User: What surface does this minibinder cover on its target, a bacterial DUF4440 domain-containing protein?

Target: MTRSSSFAVAAALSLVWVSTACTAPDHARNEQDLRQLVKAQTEAWNAHDATAWTQDFTDDADFINIVGTVFQGRAEIETRHAAIFASIFKTSHAKVTVRKIHFPSEDIAVVDTTHEVTGHTGLPPGVQNTEEGLLRTQMRYVLKRTQKQWRIVSGQNTDVKPAPKPAP

Starting binder: MSKKAKENIAEFLKQKKITLAYIKAGKKKKAQAALLKLLKAFNGFEAIYQKQKADEGPNDPEAKKLKAADDLMFKIANKLVARLFF

Co-folded model of the target and the binder:
Amino acid sequence: MTRSSSFAVAAALSLVWVSTACTAPDHARNEQDLRQLVKAQTEAWNAHDATAWTQDFTDDADFINIVGTVFQGRAEIETRHAAIFASIFKTSHAKVTVRKIHFPSEDIAVVDTTHEVTGHTGLPPGVQNTEEGLLRTQMRYVLKRTQKQWRIVSGQNTDVKPAPKPAP
Amino acid sequence: MSKKAKENIAEFLKQKKITLAYIKAGKKKKAQAALLKLLKAFNGFEAIYQKQKADEGPNDPEAKKLKAADDLMFKIANKLVARLFF
């Protein structure tokens, strides 16, 4: 009485290209990765998806909004953005332009973006549209690369005030 | 208006009262937690409105009634979120 073999699970070894150490300039790839990070975050804003919008923050990141409120940690930043996407910015659309990327050191980046938000239904006290129907802000991110992945360790958004009214 | 729509309005109004009480008491974190429950009730109501509009069209009398309540809840939610998350 013969009993059957146990099937060994054959691991399918796909041919893995073993790359040698990177020989290309890291700044060009890092800038492309940071631009992609900003693009993905813009898509998340326009989907009103707070989880996706905060996915690249570190767990202990902080964020300062346009009225100077500090939010500590990715969970608090996410909860705040979920709240504004469920209300004041529920119908909003953001156009985000990268203004500048620079690298103070190999694994630290500063990314400045201009955010132009339209379609929102109101604004908090002390904030007004930069132009009719348009809220413009300047955002600054400080990012750190760990294991070839860029994450936001700190963010600050700044309100761009409307131009002074013409004199009567 | 459906029973579920009325339940969402009742929960919204309950959480509005709690949110305002915690704002008055200076308890920001507790006010924020109550506001999140308010937003959940608002989103629950919104889903009922959107389904009615999708099924019967935007000019349906019930859809218009739901829209009026939804717009008012939205204005209230916006003010509280501006207060507590800005």

Model: It covers the target helix running through E76, T79, R80, A83 and I84, the following loop with S87, I88 and K90, and neighbouring patches around V67 and P124. The binder meets them with helices 2 and 3 and its terminal F86. All structures and binding effects here are computed, not measured.

User: Would the binder's N78L/F85D variant bind less well than the starting design?

Model: Yes, it is predicted to bind far less well. On binder helix 3, N78 hydrogen-bonds to target T121 and the I88 backbone, while F85 lies against target T79, R80 and A83. The variant has no reliable placement. Losing the amide or swapping the ring for a charge could each be responsible, and neither replacement is kept.

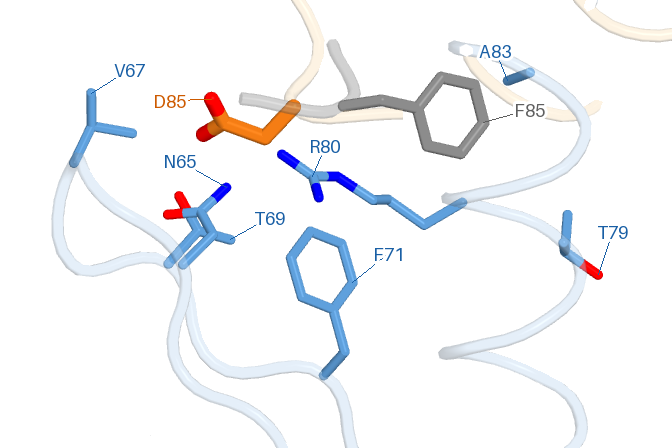
F85D is overlaid on the earlier pose, with the old side chain gray, the new one orange and target residues, including T79, R80 and A83, blue. The close-ups each come from a single predicted structure, whose polar contacts are dashed; only those that persist from model to model count as bonds in the text.

User: Is F86E likely to make the binder stickier?

Model: No, it is modelled as far less sticky and is dropped. Binder F86 nestles among target V67, I84, I88 and P124, whereas glutamate yields no dependable pose. This greasy patch probably accommodates a charge poorly.

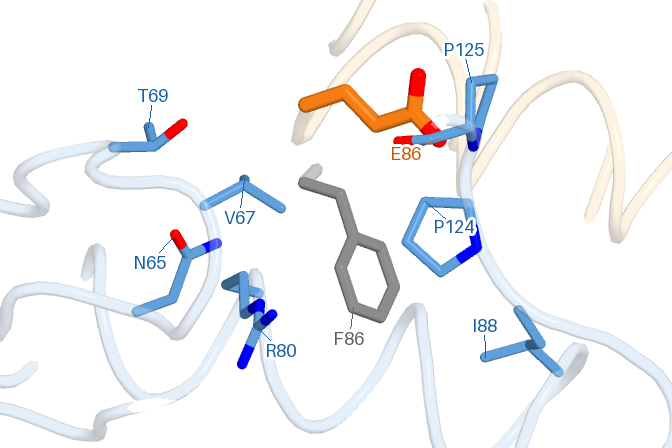
F86E is overlaid on the earlier pose near target V67, I88 and P124.

User: Explain what A82I does to binding.

Model: It greatly enhances predicted binding. The alanine on binder helix 3 makes no consistent contact, but isoleucine reaches target I88 and P124, plausibly filling a hydrophobic gap. This becomes the best design so far.

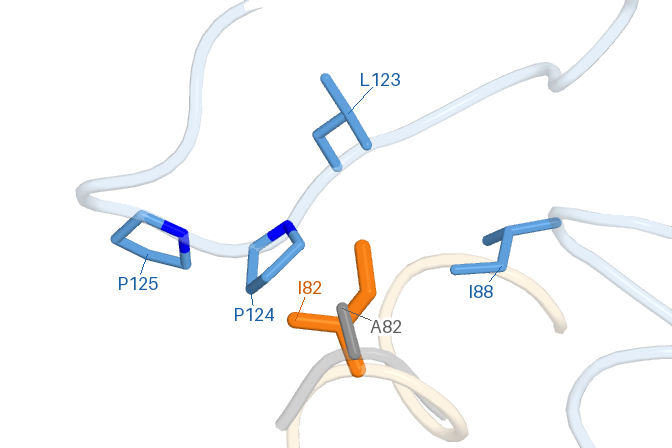
A82I appears beside target I88, L123, P124 and P125.

User: Does F85H disrupt association with the target?

Model: Yes, severely in the prediction, so phenylalanine stays. Histidine leaves target T79, R80 and A83 for P125. Binder N43 also loses its hydrogen bond to target A86, and binder F86 its contact with target V67. The more polar ring seems a poor match for the target helix.

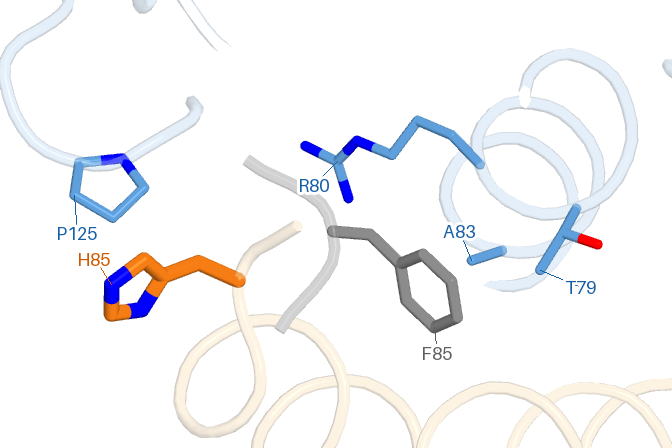
F85H is shown with target T79, R80, A83 and P125.

User: Does N78I/F86I reduce affinity?

Model: Yes, computed affinity falls sharply, and the pair is discarded. No trustworthy pose emerges. Isoleucine cannot reproduce the side-chain hydrogen bonds of binder N78, and may fit the patch around target I88 and P124 less well than phenylalanine. Either could matter.

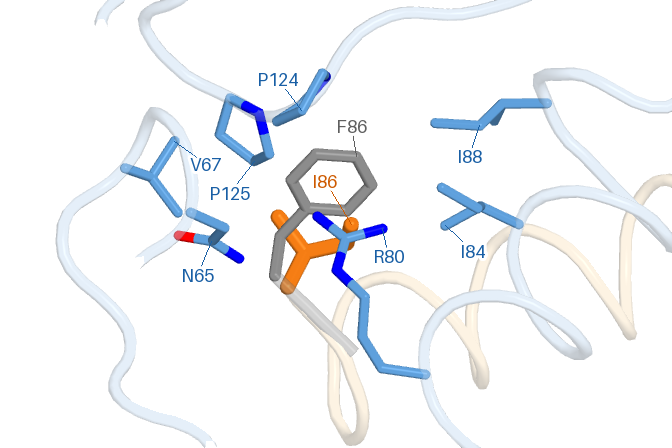
F86I is shown near target V67, I84, I88 and P124.

User: Would L36M/E46D bind less well than the best design so far?

Model: No, it is expected to bind better, and both helix 2 replacements carry forward. Leucine touches only target T79, while the longer methionine also reaches target A82 and A83. Aspartate preserves the salt bridge to target K90, which gains contacts with binder F42 and F74. Broader packing may explain the gain, though neither replacement is isolated.

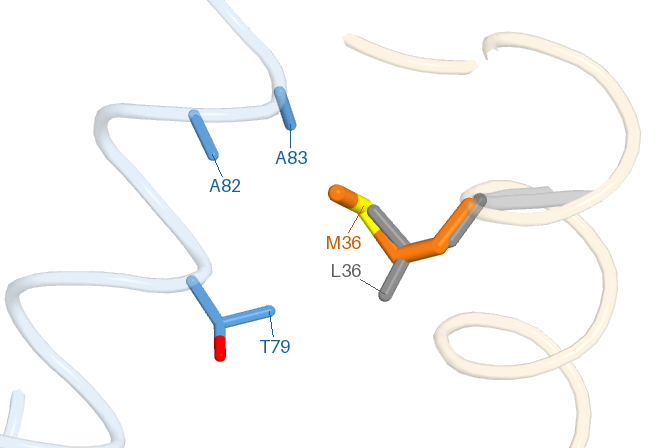
L36M appears alongside target T79, A82 and A83.

User: Is L39F/N43L likely to make the binder stickier?

Model: No, it is predicted to be less sticky and is set aside. On binder helix 2, phenylalanine keeps leucine's contacts with target A83 and A86 and adds S87. Binder position 43 trades hydrogen bonds to target A86 and K90 for packing against them. Ring bulk or the lost bonds might outweigh the added contact.

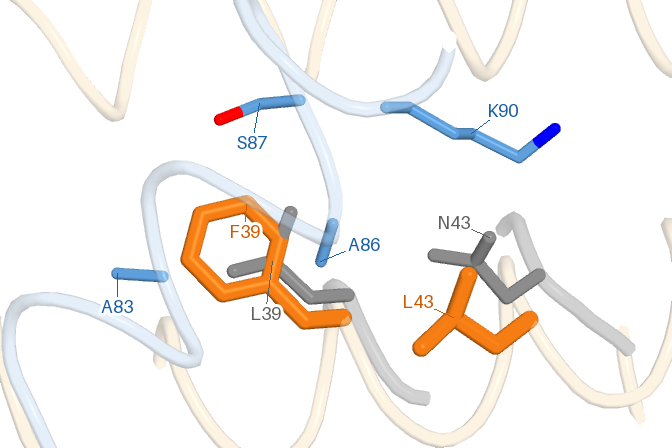
L39F/N43L is shown with target A83, A86, S87 and K90.

User: Explain what F86M does to binding.

Model: It leaves modelled binding about unchanged, so F86 remains. Methionine gives up target V67 and I84 but still touches R80, I88 and P124, and its backbone bonds to target N65 as well as T69. A flexible hydrophobic chain can apparently stand in for the ring.

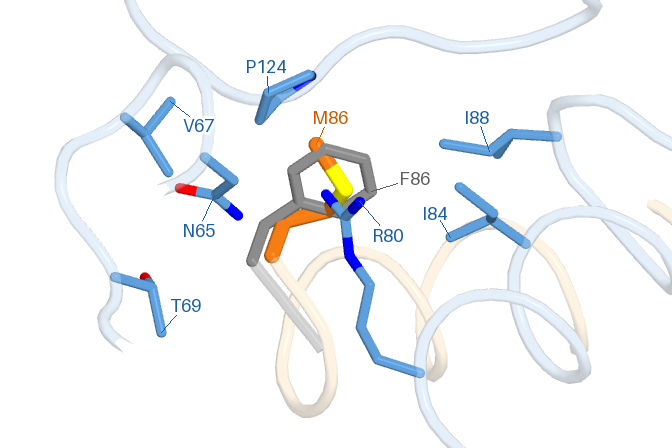
F86M appears among target N65, T69, R80, I88 and P124.

User: Does L39I/F42V disrupt association?

Model: No, predicted association is essentially unaffected, and the pair is not adopted. Isoleucine covers target A83 and A86 as leucine does. Valine, also on helix 2, loses the ring's contact with target K90, and binder F74 and V81 shed some packing, at no evident net cost.

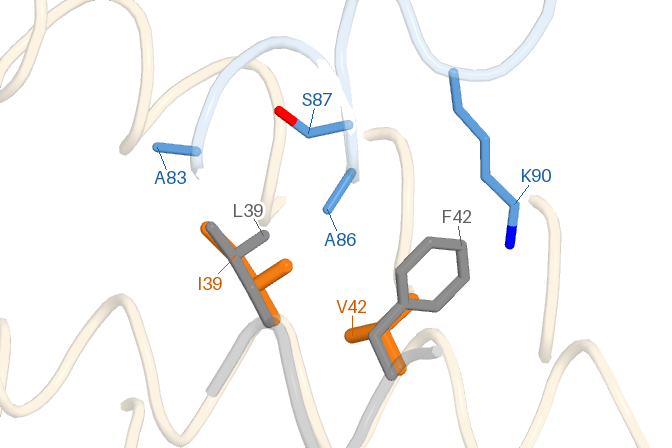
L39I/F42V is shown near target A83, A86, S87 and K90.

User: Does D46A reduce affinity?

Model: No, computed affinity seems steady. Alanine only grazes target K90, so the salt bridge disappears, as does binder F42's contact with that lysine. Water may compete with this charge pair enough to make it dispensable. With nothing gained, D46 stays.

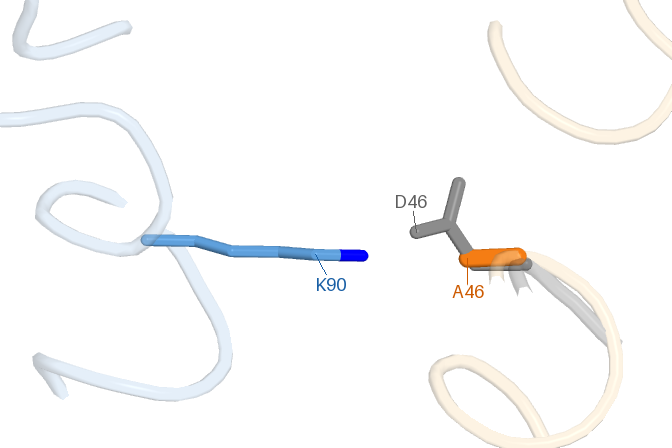
D46A appears opposite target K90.

User: Would K29I/F86Q bind less well than the best design so far?

Model: Yes, far less well by prediction, so neither is kept. Binder position 29, on helix 2, loses its salt bridge to target E76. Glutamine at 86 makes backbone hydrogen bonds to target N65, T69 and R80 but none of the ring's packing. Given F86E, lost hydrophobic contact is the likelier cause.

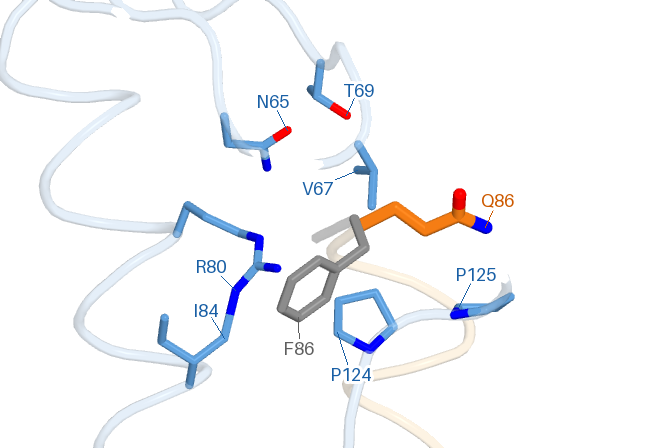
F86Q is shown with target N65, V67, T69, R80 and P124.

User: Is N43L/F74H likely to make the binder stickier?

Model: Yes, it is modelled as stickier and becomes the best design so far. On binder helix 3, histidine retains phenylalanine's packing against target S87, K90 and T121 while adding hydrogen bonds to T121 and the S87 backbone. Binder N78 gains a bond to the target T121 backbone, and leucine again exchanges hydrogen bonds for packing at target A86 and K90. The richer polar network may help, but credit belongs to the pair.

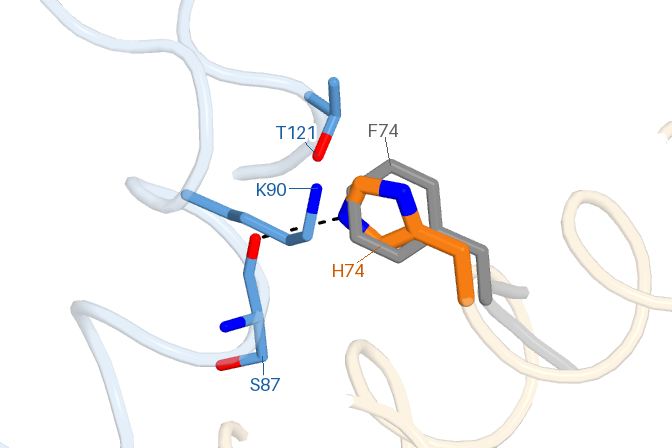
F74H appears beside target S87, K90 and T121.

User: Explain what M73Q/R83E does to binding.

Model: Expected binding stays about the same, and the pair is left out. Neither helix 3 position steadily touches the target before or after, which probably explains the indifference.

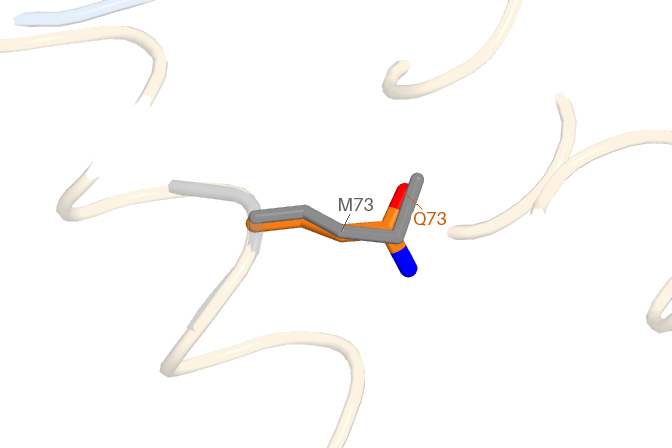
M73Q is shown with no target residue close enough to draw.

User: Does K29A/L43Q disrupt association?

Model: No, modelled association holds, though neither replacement carries forward. The salt bridge to target E76 and leucine's packing against target A86 and K90 vanish, while binder I82 picks up target L123. The lost contacts appear nonessential, which further implicates F86Q in the K29I/F86Q result.

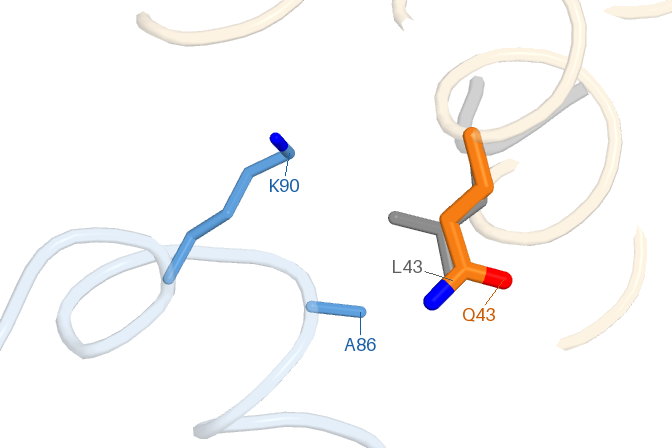
L43Q is shown near target A86 and K90.

User: Does D46N reduce affinity?

Model: No, predicted affinity is about level, and D46 remains. Asparagine still rests against target K90, with a hydrogen bond replacing the salt bridge. As with alanine, the charge seems optional.

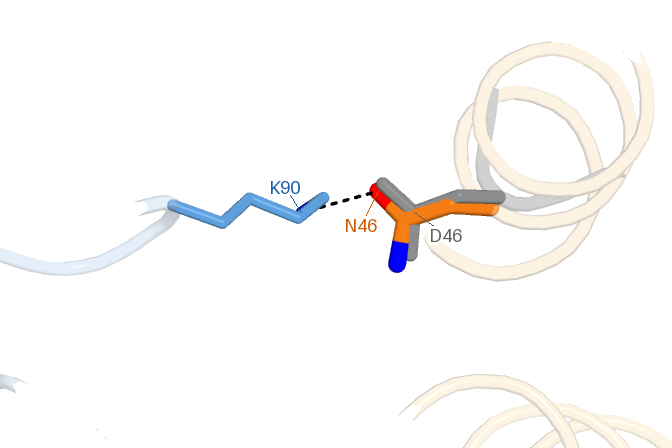
D46N appears next to target K90.

User: Would A77I/I82R bind less well than the best design so far?

Model: Yes, it is expected to bind much less well and is rejected, with no credible pose. Binder A77, on helix 3, only brushes target S87, so isoleucine might crowd it. Arginine brings a charge to where binder I82 meets nonpolar target I88 and P124. Either could cause the loss.

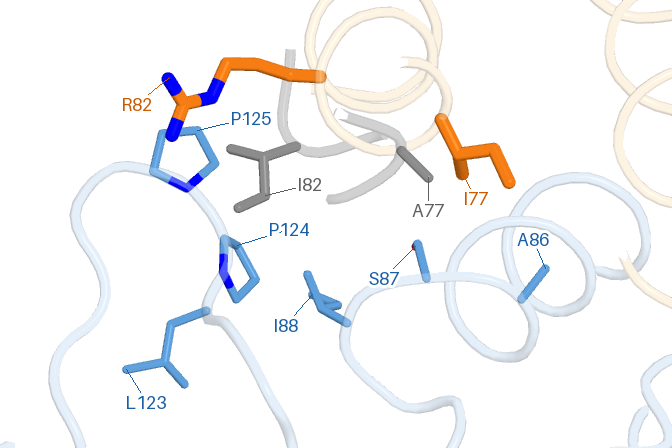
A77I/I82R is shown with target S87, I88, L123 and P124.

User: Is H74L/R83K likely to make the binder stickier?

Model: No, computed stickiness is about unchanged, so neither is retained. Leucine touches target S87 and T121 but loses K90 and histidine's hydrogen bonds, while binder position 83 stays out of contact. Those bonds therefore seem unnecessary, and the contacts leave the N43L/F74H gain partly unexplained.

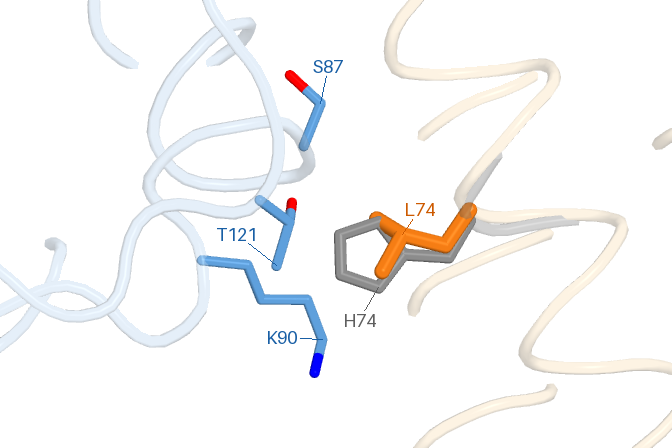
H74L appears near target S87, K90 and T121.

User: Explain what M36Q/L39R does to binding.

Model: It greatly impairs predicted binding, leaves no reliable pose and is dropped. Binder M36 and L39 together cover target T79, A82, A83 and A86. That alanine-rich face probably offers an amide or a charge little compensation for shedding water, though the two effects cannot be separated.

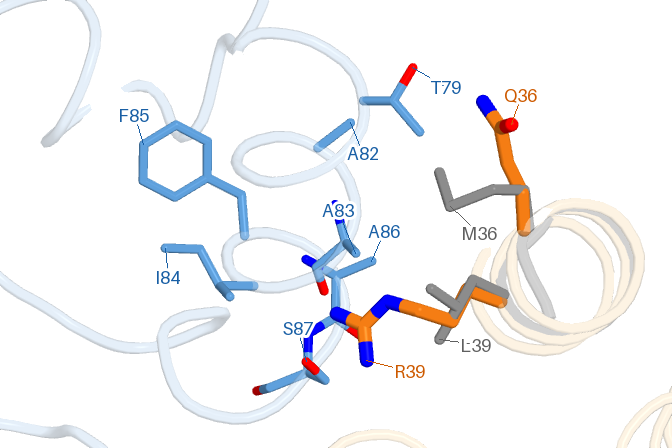
M36Q/L39R is overlaid on the earlier pose beside target T79, A82, A83 and A86.

User: Which design ranks best overall?

Model: The one carrying L36M/N43L/E46D/F74H/A82I, which has a confidently modelled interface and is predicted to bind far better than the start.

Its sequence: MSKKAKENIAEFLKQKKITLAYIKAGKKKKAQAALMKLLKAFLGFDAIYQKQKADEGPNDPEAKKLKAADDLMHKIANKLVIRLFF

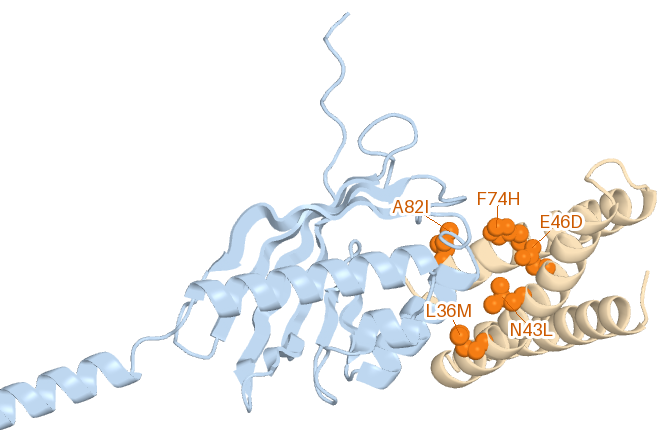
The whole final complex shows the target in pale blue and the binder in pale orange, with side chains that differ from the start as orange spheres.

User: What does this target want from a binder?

Model: The predictions favor a hydrophobic cluster at the binder's C-terminal end: I82 against target I88 and P124, F85 along the target helix, and phenylalanine or methionine at 86. Single replacements support all three positions.

Paired replacements give less direct support for nonpolar binder residues over the target's alanines, with methionine at 36 and leucine or isoleucine at 39, and for keeping the hydrogen-bonding N78. Binder L43 and H74 are favored together, though each tolerates a substitute, and the salt bridges to target E76 and K90 appear optional.

In the binder, the predictions argue against histidine at 85 and glutamate at 86. More tentatively, they disfavor charges at 39, 82 or 85, glutamine at 36 or 86, and aliphatic side chains at 78.